Notebook on a nanobody against a DUF5069 domain-containing protein

The surface the binder covers is a mixed patch of helix and loop, largely greasy, with a few charged and aromatic side chains set among small ones. It belongs to a DUF5069 domain-containing protein from Verrucomicrobiota, and the binder is a nanobody (VHH) of 112 residues. The structures and the binding effects described here were all computed; none was measured in a laboratory.

Target sequence: MPSVPGLRSAREKVGRLVYFGRMLDKVRLHARGLLPPDFVTNLGYGVPRSLDGRCCTFLGVRYEALVARVLQGGSDEEILAWAHANGTPRSDADCELFNAFMSKRGWRDDGSETLRRRIVEFGLTGKPIDTYFDLFDYDEGRAS

Starting binder sequence: EVQLVESGGGLVQAGGSLRLSCVASGITISSHLMAWYRQPPGNERDWVATIAREGTYYADSVKGRFTVSRDNAKNTLYLQMNSLEPEDTATYYCWDFFGNIWGQGTLVTVSS

The predicted pose of the binder on its target:
């Protein structure tokens, strides 16, 4: 799949959190009609085990409230500050655990079988993909 | 087929009020994240208001003057616009977030 301009790597941090910035990018791109259809089905709405959903659960905010806040505009840091103020306070240690879980999702866990199917479906058989973050990087052209 | 159709636009004097409607067909919007946008003449679409399951949100420029609401029985989204100013002149669109469906728009003109 070709790269999606404006969609950052899931590994990039906002504050101390991986993935959060990518979640915001998906909302912004979708509002502009620029998010490819395959990504729309992965928006956190109605999919409780999605990475969007896990990120929102960690922050203690509902996905719909986050979307509404993103649509208002503002920087990533302003939106993260909003999430902390309106959700669950999280320590640096909490963020380290969250980052470790998210970064390793799909490696020797209950997501691994699905990840293996996705690798084949995306035509990426043979690539060194161990996690969903790896899968995103190969699928979106950040890795080859 | 899925459609969003806006209505209720028109010419109004500054200080006046209008209520816009957005009727959905082909989808049920009762729990959807929905938004109003507006496009002033010669400008890009600007976000106006959002309604979600848990609440409503507004652009700073309209806060306190505009109210978004929804009637689930009529499958209709509303925008109540009070204390209108000439700067509110625009074509107003409704938008369904998950379906990525836009209406055709309704023109609001606010004269001084």
């Amino acid at each position: 799949m070709p790269s999606v301009p404006g969609l950052r790597s899931a590994r990039e941090k906002v504050g101390r959190l991986v993935y959060f910035g990518r979640m915001l990018d998906k909302v912004r791109l979708h509002a502009r009609g620029l998010l490819p259809p395959d990504f729309v089905t992965n928006l956190g709405y109605g999919v409780p085990r999605s990475l969007d959903g896990r990120c929102c659960t960690f922050l203690g905010v509902r996905y719909e409230a986050l979307v509404a806040r993103v649509l208002q505009g503002g920087s990533d840091e302003e939106i993260l500050a909003w999430a902390h103020a309106n959700g669950t306070p999280r320590s640096d240690a909490d963020c380290e655990l969250f980052n470790a879980f998210m970064s390793k999702r799909g490696w020797r866990d209950d997501g691994s079988e699905t990840l293996r199917r996705r690798i084949v479906e995306f035509g990426l058989t043979g690539k060194p993909i161990d996690t969903y973050f790896d899968l995103f990087d190969y699928d979106e052209g950040r890795a080859s | 087929e899925v459609q969003l159709v806006e209505s209720g636009g028109g010419l109004v004097q500054a200080g006046g009020s209008l209520r816009l409607s957005c009727v959905a067909s082909g989808i049920t919007i009762s729990s959807h994240l929905m938004a109003w946008y507006r496009q002033p003449p010669g400008n890009e679409r600007d976000w106006v208001a959002t309604i979600a399951r848990e609440g409503t949100y507004y652009a700073d420029s309209v806060k306190g003057r505009f109210t978004v609401s929804r009637d689930n029985a009529k499958n209709t989204l509303y925008l109540q616009m009070n204390s209108l100013e000439p700067e509110d002149t625009a074509t107003y669109y409704c938008w369904d977030f998950f379906g990525n469906i836009w209406g055709q728009g309704t023109l609001v003109t606010v004269s001084s």

On the target, helical residues His30, Ala31, Val40, Tyr63, Glu64, Ala65, Val67, Ala68, Leu71 and Gln72 form most of the patch, and loop residues Gly33, Leu43, Tyr45 and Arg62 complete it. In the starting model, binder Phe97 in CDR3 reached His30, Leu43, Tyr63 and Val67, with Trp95 beside it against His30 and Ala31. Binder Leu33 in CDR1 lay against Glu64 and Val67. In CDR2, binder Arg53 formed a salt bridge with target Glu64, while binder Glu54 sat near that same acid, an unfavorable pairing of like charges. The starting design was the first current lead.

The first variant changed CDR1, serine 31 to asparagine. After this replacement, the binder was predicted to bind about as before, and the current lead stayed in place. Ser31 had offered a backbone hydrogen bond to target Tyr45; Asn31 kept no steady contact with the target. Elsewhere, binder Glu54 picked up a salt bridge with target Arg62, which may have offset the loss.

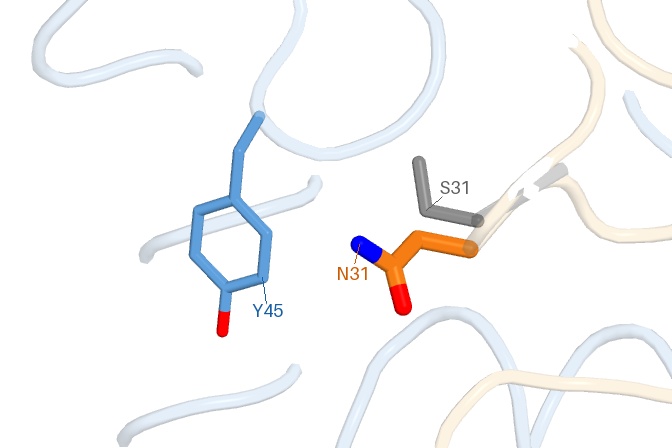
Close-up of serine 31 to asparagine, with the old side chain in gray, the new one in orange and target residue Tyr45 in blue. Each close-up shows one of several predicted models, with close polar atoms joined by dashes; the text goes by what most predictions agree on, which may be fewer bonds.

The next variant carried threonine 50 to aspartate, at the start of CDR2. With this replacement, the complex was predicted to form less readily, and the lead was kept. Thr50 had rested against target Ala68, a small nonpolar residue. The model of the variant gave no dependable placement for Asp50. A likely reason is that a negative charge gains nothing from a greasy neighbor and pays a price for losing water.

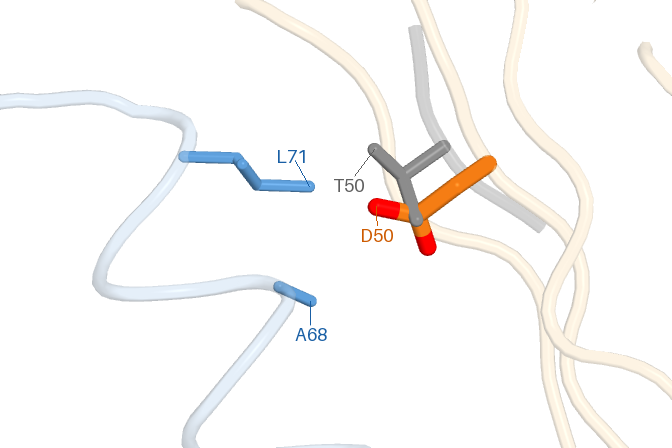
Close-up of threonine 50 to aspartate, with target residues Ala68 and Leu71.

Three replacements then came together: histidine 32 to isoleucine in CDR1, with phenylalanine 98 to leucine and asparagine 100 to threonine in CDR3. Taken together, they appeared to disfavor binding strongly in the predictions, and the lead did not change. His32 had made only slight contact with target Tyr45, Phe98 had packed against that same tyrosine, and Asn100 had lain against target His30. None of the three new side chains could be placed reliably, so the contacts do not show which replacement did the damage.

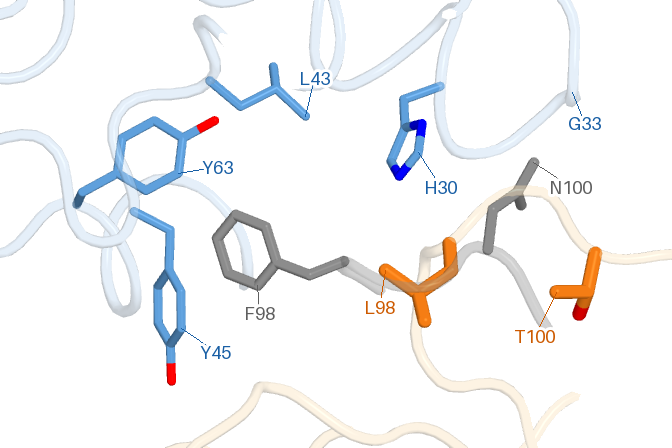
Close-up of phenylalanine 98 to leucine and asparagine 100 to threonine, laid onto the earlier design's pose, with target residues His30, Gly33, Leu43, Tyr45 and Tyr63.

Another triple variant followed: histidine 32 to arginine in CDR1, glutamate 54 to aspartate in CDR2, and phenylalanine 98 to leucine in CDR3. Predicted binding was up against the current lead, by a plain margin, and all three replacements were carried forward. Arg32 touched target Tyr45 as lightly as His32 had, and Leu98 still packed on Tyr45. The clearest change was at position 54. Glu54 had used its side chain to hydrogen bond to the backbone of target Ala65; the shorter Asp54 instead packed on target Arg62 and formed a salt bridge with it, though it remained near Glu64. That pairing of opposite charges may have helped, but the three effects were not separated.

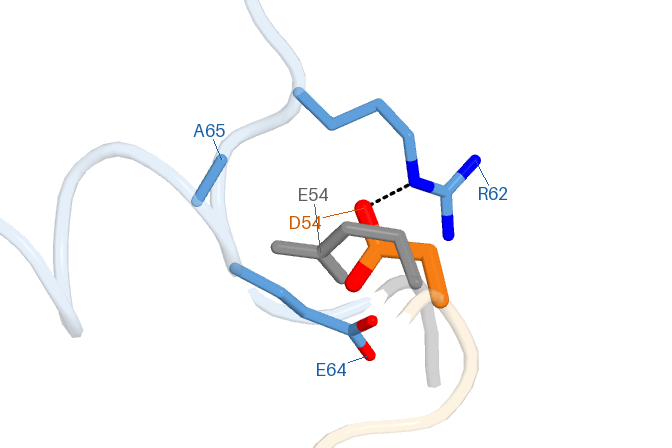
Close-up of glutamate 54 to aspartate, with target residues Arg62, Glu64 and Ala65.

The next variant replaced phenylalanine 97 with histidine, in CDR3. Its predicted binding was far worse than that of the current lead, which therefore stood. Phe97 had packed on target His30, Leu43, Tyr63 and Val67, and its backbone had hydrogen bonded to His30. His97 had no trustworthy position in the model. The inference is that a smaller, more polar ring suits this largely greasy pocket poorly.

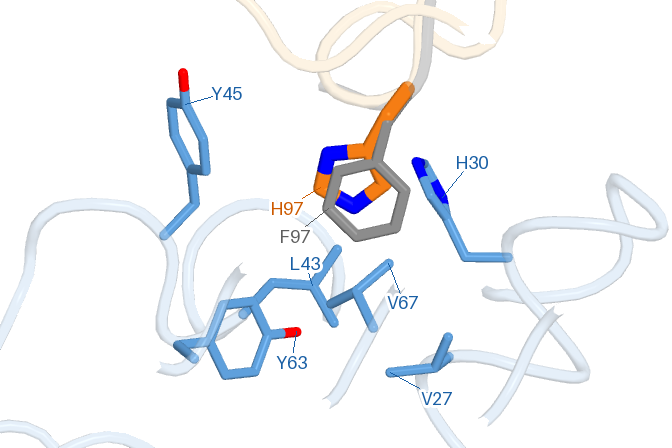
Close-up of phenylalanine 97 to histidine, laid onto the earlier design's pose, with target residues Val27, His30, Leu43, Tyr45, Tyr63 and Val67.

Nearby in CDR3, tryptophan 95 was replaced with phenylalanine. After this replacement, the binder was predicted to bind much more loosely, and the lead was retained. In the lead, Trp95 packed on target Ala31 and Leu71. The model could not settle Phe95 with any confidence. Phenylalanine is also aromatic but smaller, so it probably covered less of this nonpolar surface.

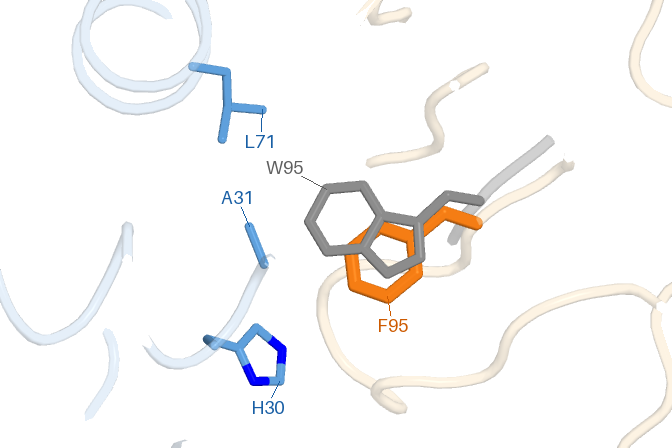
Close-up of tryptophan 95 to phenylalanine, with target residues His30, Ala31 and Leu71.

A single replacement, leucine 98 to phenylalanine, then restored the starting residue at that CDR3 position. With it, the complex was predicted to form about as readily, and the lead kept Leu98. Leu98 had packed on target Tyr45, whereas Phe98 packed on target Leu43. Small gains appeared around binder Trp47, Ala52 and Tyr57, while the Ser31 backbone bond to Tyr45 and the packing of Trp95 on Leu71 were lost. Both side chains are large and nonpolar, which may be why they proved interchangeable here.

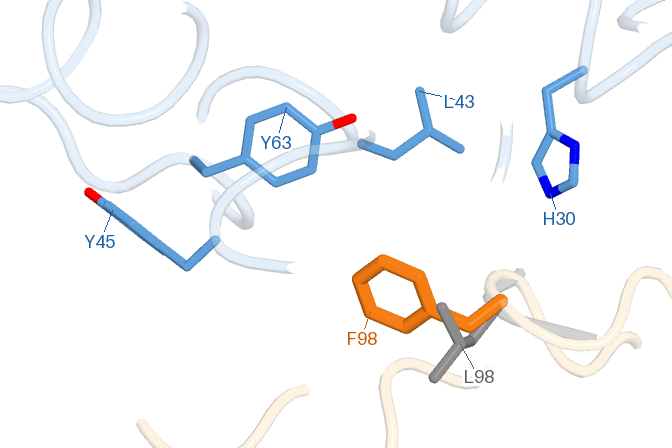
Close-up of leucine 98 to phenylalanine, with target residues His30, Leu43, Tyr45 and Tyr63.

In CDR1, leucine 33 was replaced with methionine. Taken on its own, this replacement appeared to favor binding by a large margin in the predictions, and it was carried forward. Leu33 had packed on target Glu64 and Val67; Met33 kept both and added Tyr45. Binder Arg53 also gained a backbone hydrogen bond to Tyr45, although Trp95 lost its packing on Leu71. Methionine's longer, flexible, nonpolar side chain plausibly accounts for the wider reach.

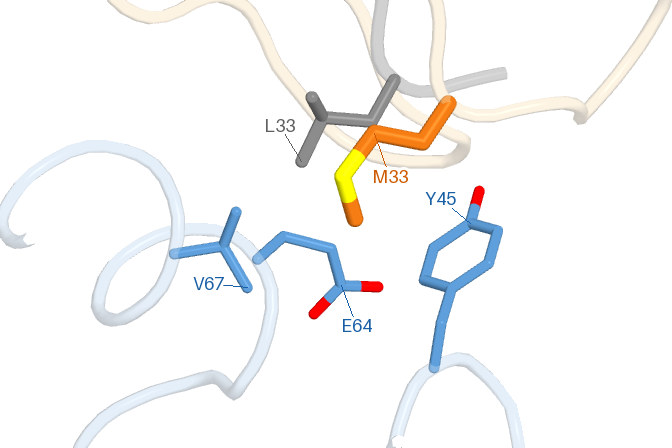
Close-up of leucine 33 to methionine, with target residues Tyr45, Glu64 and Val67.

Three positions changed at once in the next variant: arginine 32 to tryptophan in CDR1, arginine 53 to phenylalanine in CDR2, and asparagine 100 to tyrosine in CDR3. Predicted binding was down sharply against the current lead, which was kept. Arg32 had made little contact, but Arg53 had packed on target Tyr45, hydrogen bonded to it through its backbone, and formed a salt bridge with Glu64. Asn100 had lain against His30. No new side chain had a reliable position. Phenylalanine cannot replace the charge of Arg53, which may have contributed, but the variant does not isolate that loss.

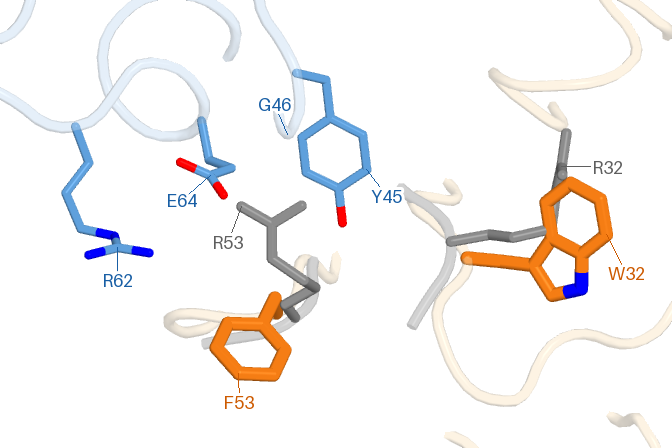
Close-up of arginine 53 to phenylalanine and arginine 32 to tryptophan, laid onto the earlier design's pose, with target residues Tyr45, Gly46, Arg62 and Glu64.

Position 97 in CDR3 was revisited with phenylalanine 97 to tyrosine. The variant's predicted binding was far worse than that of the current lead, so Phe97 remained. Yet the modelled contacts looked intact: Tyr97 kept the backbone bond to target His30 and the packing on His30, Leu43, Tyr63 and Val67, and even added a hydrogen bond to Tyr63. The contacts do not explain the drop. One possibility is that burying the extra hydroxyl cost more than the new bond returned.

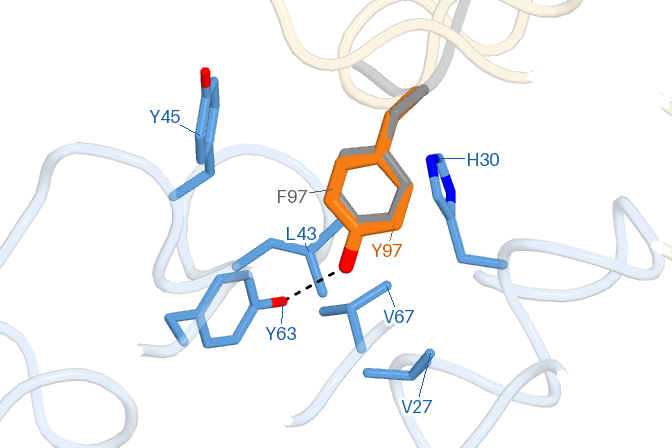
Close-up of phenylalanine 97 to tyrosine, with target residues Val27, His30, Leu43, Tyr45, Tyr63 and Val67.

Next came serine 31 to methionine in CDR1. After this replacement, the binder was predicted to bind about as before, and the lead was unchanged. Ser31 met target Tyr45 through a backbone hydrogen bond, and Met31 did the same. Since the side chain took no part in that contact, its replacement probably mattered little.

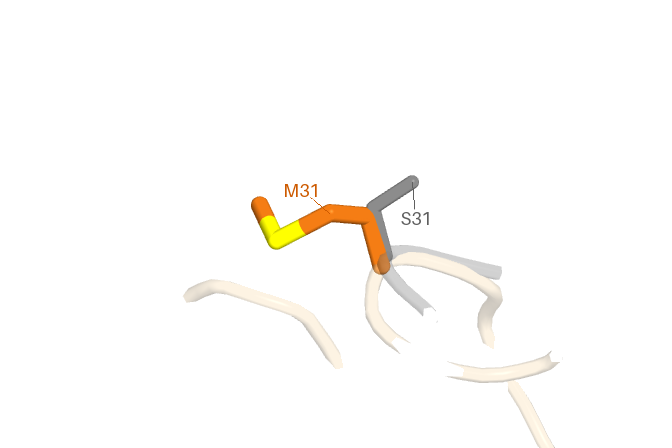
Close-up of serine 31 to methionine, with no target residue close enough to be drawn.

Another variant combined tyrosine 57 to phenylalanine and tyrosine 58 to arginine in CDR2 with phenylalanine 97 to leucine in CDR3. With all three, the complex was predicted to form far less readily, and the lead was kept. Tyr57 had packed on target Glu64, Ala65 and Ala68, Tyr58 had only grazed Gln72, and Phe97 had held its usual pocket. The model left all three new residues without a dependable placement. Loss of the aromatic ring at 97 may have contributed, but the combination cannot assign the blame.

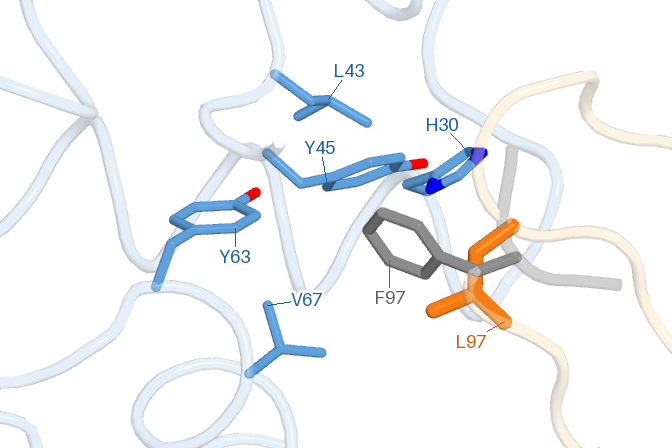
Close-up of phenylalanine 97 to leucine, with target residues His30, Leu43, Tyr45, Tyr63 and Val67.

The following variant stayed within CDR2: aspartate 54 to phenylalanine, tyrosine 57 to arginine and tyrosine 58 to tryptophan. Together these replacements appeared to disfavor binding strongly in the predictions, and none was kept. Asp54 had paired with target Arg62, Tyr57 had packed on Glu64, Ala65 and Ala68, and Tyr58 had made only marginal contact with Gln72. The new side chains had no settled positions. Losing the charge at 54 and the aromatic ring at 57 are both possible causes, and they cannot be told apart.

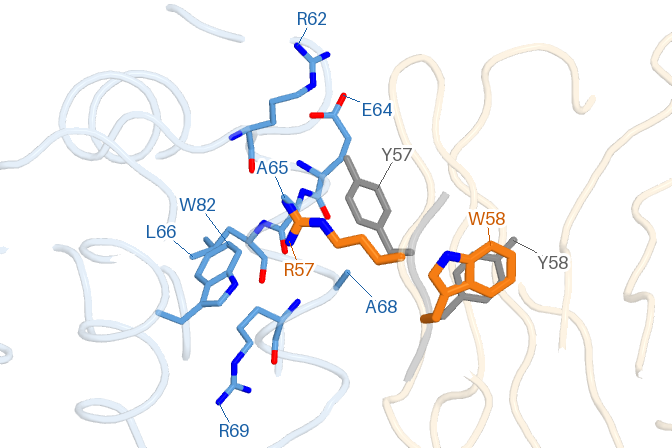
Close-up of tyrosine 57 to arginine and tyrosine 58 to tryptophan, laid onto the earlier design's pose, with target residues Arg62, Glu64, Ala65, Leu66, Ala68, Arg69 and Trp82.

Also in CDR2, alanine 52 was replaced with glycine. Predicted binding was up against the current lead, by a plain margin, and Gly52 was carried forward. Ala52 had packed on target Tyr45 and Glu64, and Gly52 only brushed them. In exchange, binder Met33 gained packing on Tyr63, and Arg53 and Asp54 each gained a backbone hydrogen bond to Glu64. Removing a small side chain may have let the neighboring residues sit closer.

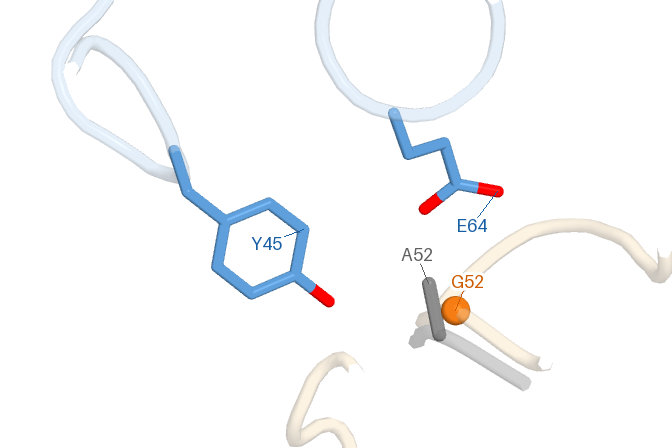
Close-up of alanine 52 to glycine, with target residues Tyr45 and Glu64.

Aspartate 54 to histidine was then tried in CDR2. The variant's predicted binding was on par with that of the current lead, which kept Asp54. Asp54 had packed on target Arg62, formed a salt bridge with it, and hydrogen bonded to Glu64 through its backbone, while its own charge lay near that acid. His54 lost the salt bridge but kept the backbone bond and packed on both residues. Relief from the like charge of Glu64 may have balanced the lost salt bridge.

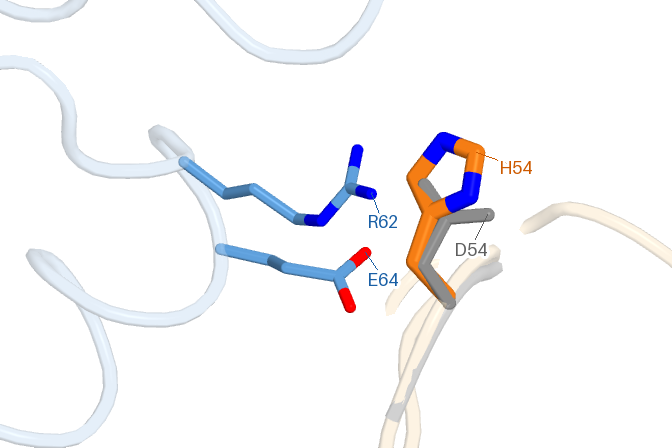
Close-up of aspartate 54 to histidine, with target residues Arg62 and Glu64.

The overall best was therefore the lead carrying Arg32, Met33, Gly52, Asp54 and Leu98, predicted to bind far better than the starting design.

Final binder sequence: EVQLVESGGGLVQAGGSLRLSCVASGITISSRMMAWYRQPPGNERDWVATIGRDGTYYADSVKGRFTVSRDNAKNTLYLQMNSLEPEDTATYYCWDFLGNIWGQGTLVTVSS

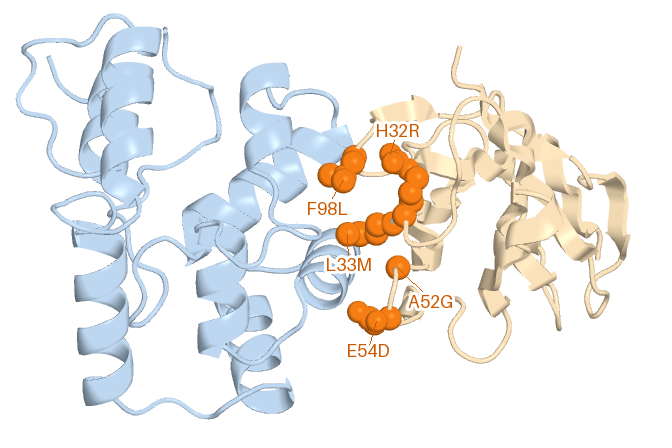
The whole final complex, with the target in pale blue, the binder in pale orange and the side chains that differ from the start as orange spheres.

The predictions favor a binder that fills the greasy part of this target with the right nonpolar shapes. Position 97 carried much of the interface and wanted phenylalanine: histidine and tyrosine each failed there alone, and leucine failed in a combination. Position 95 wanted the full breadth of tryptophan. Position 33 favored a long, flexible methionine, while 98 accepted either leucine or phenylalanine. Close to Tyr45 and Glu64, glycine at 52 was preferred to alanine. At 54, aspartate could pair with Arg62, but histidine did as well, so that salt bridge was not clearly essential. Position 31 tolerated serine, asparagine and methionine. An acid at 50, facing Ala68, is best avoided, as is added polarity at 97. Keeping Arg53, Tyr57 and Asn100 is a cautious choice, because they were replaced only in combinations that lost predicted binding. The benefit of Arg32 is likewise unproven, since it arrived alongside other changes.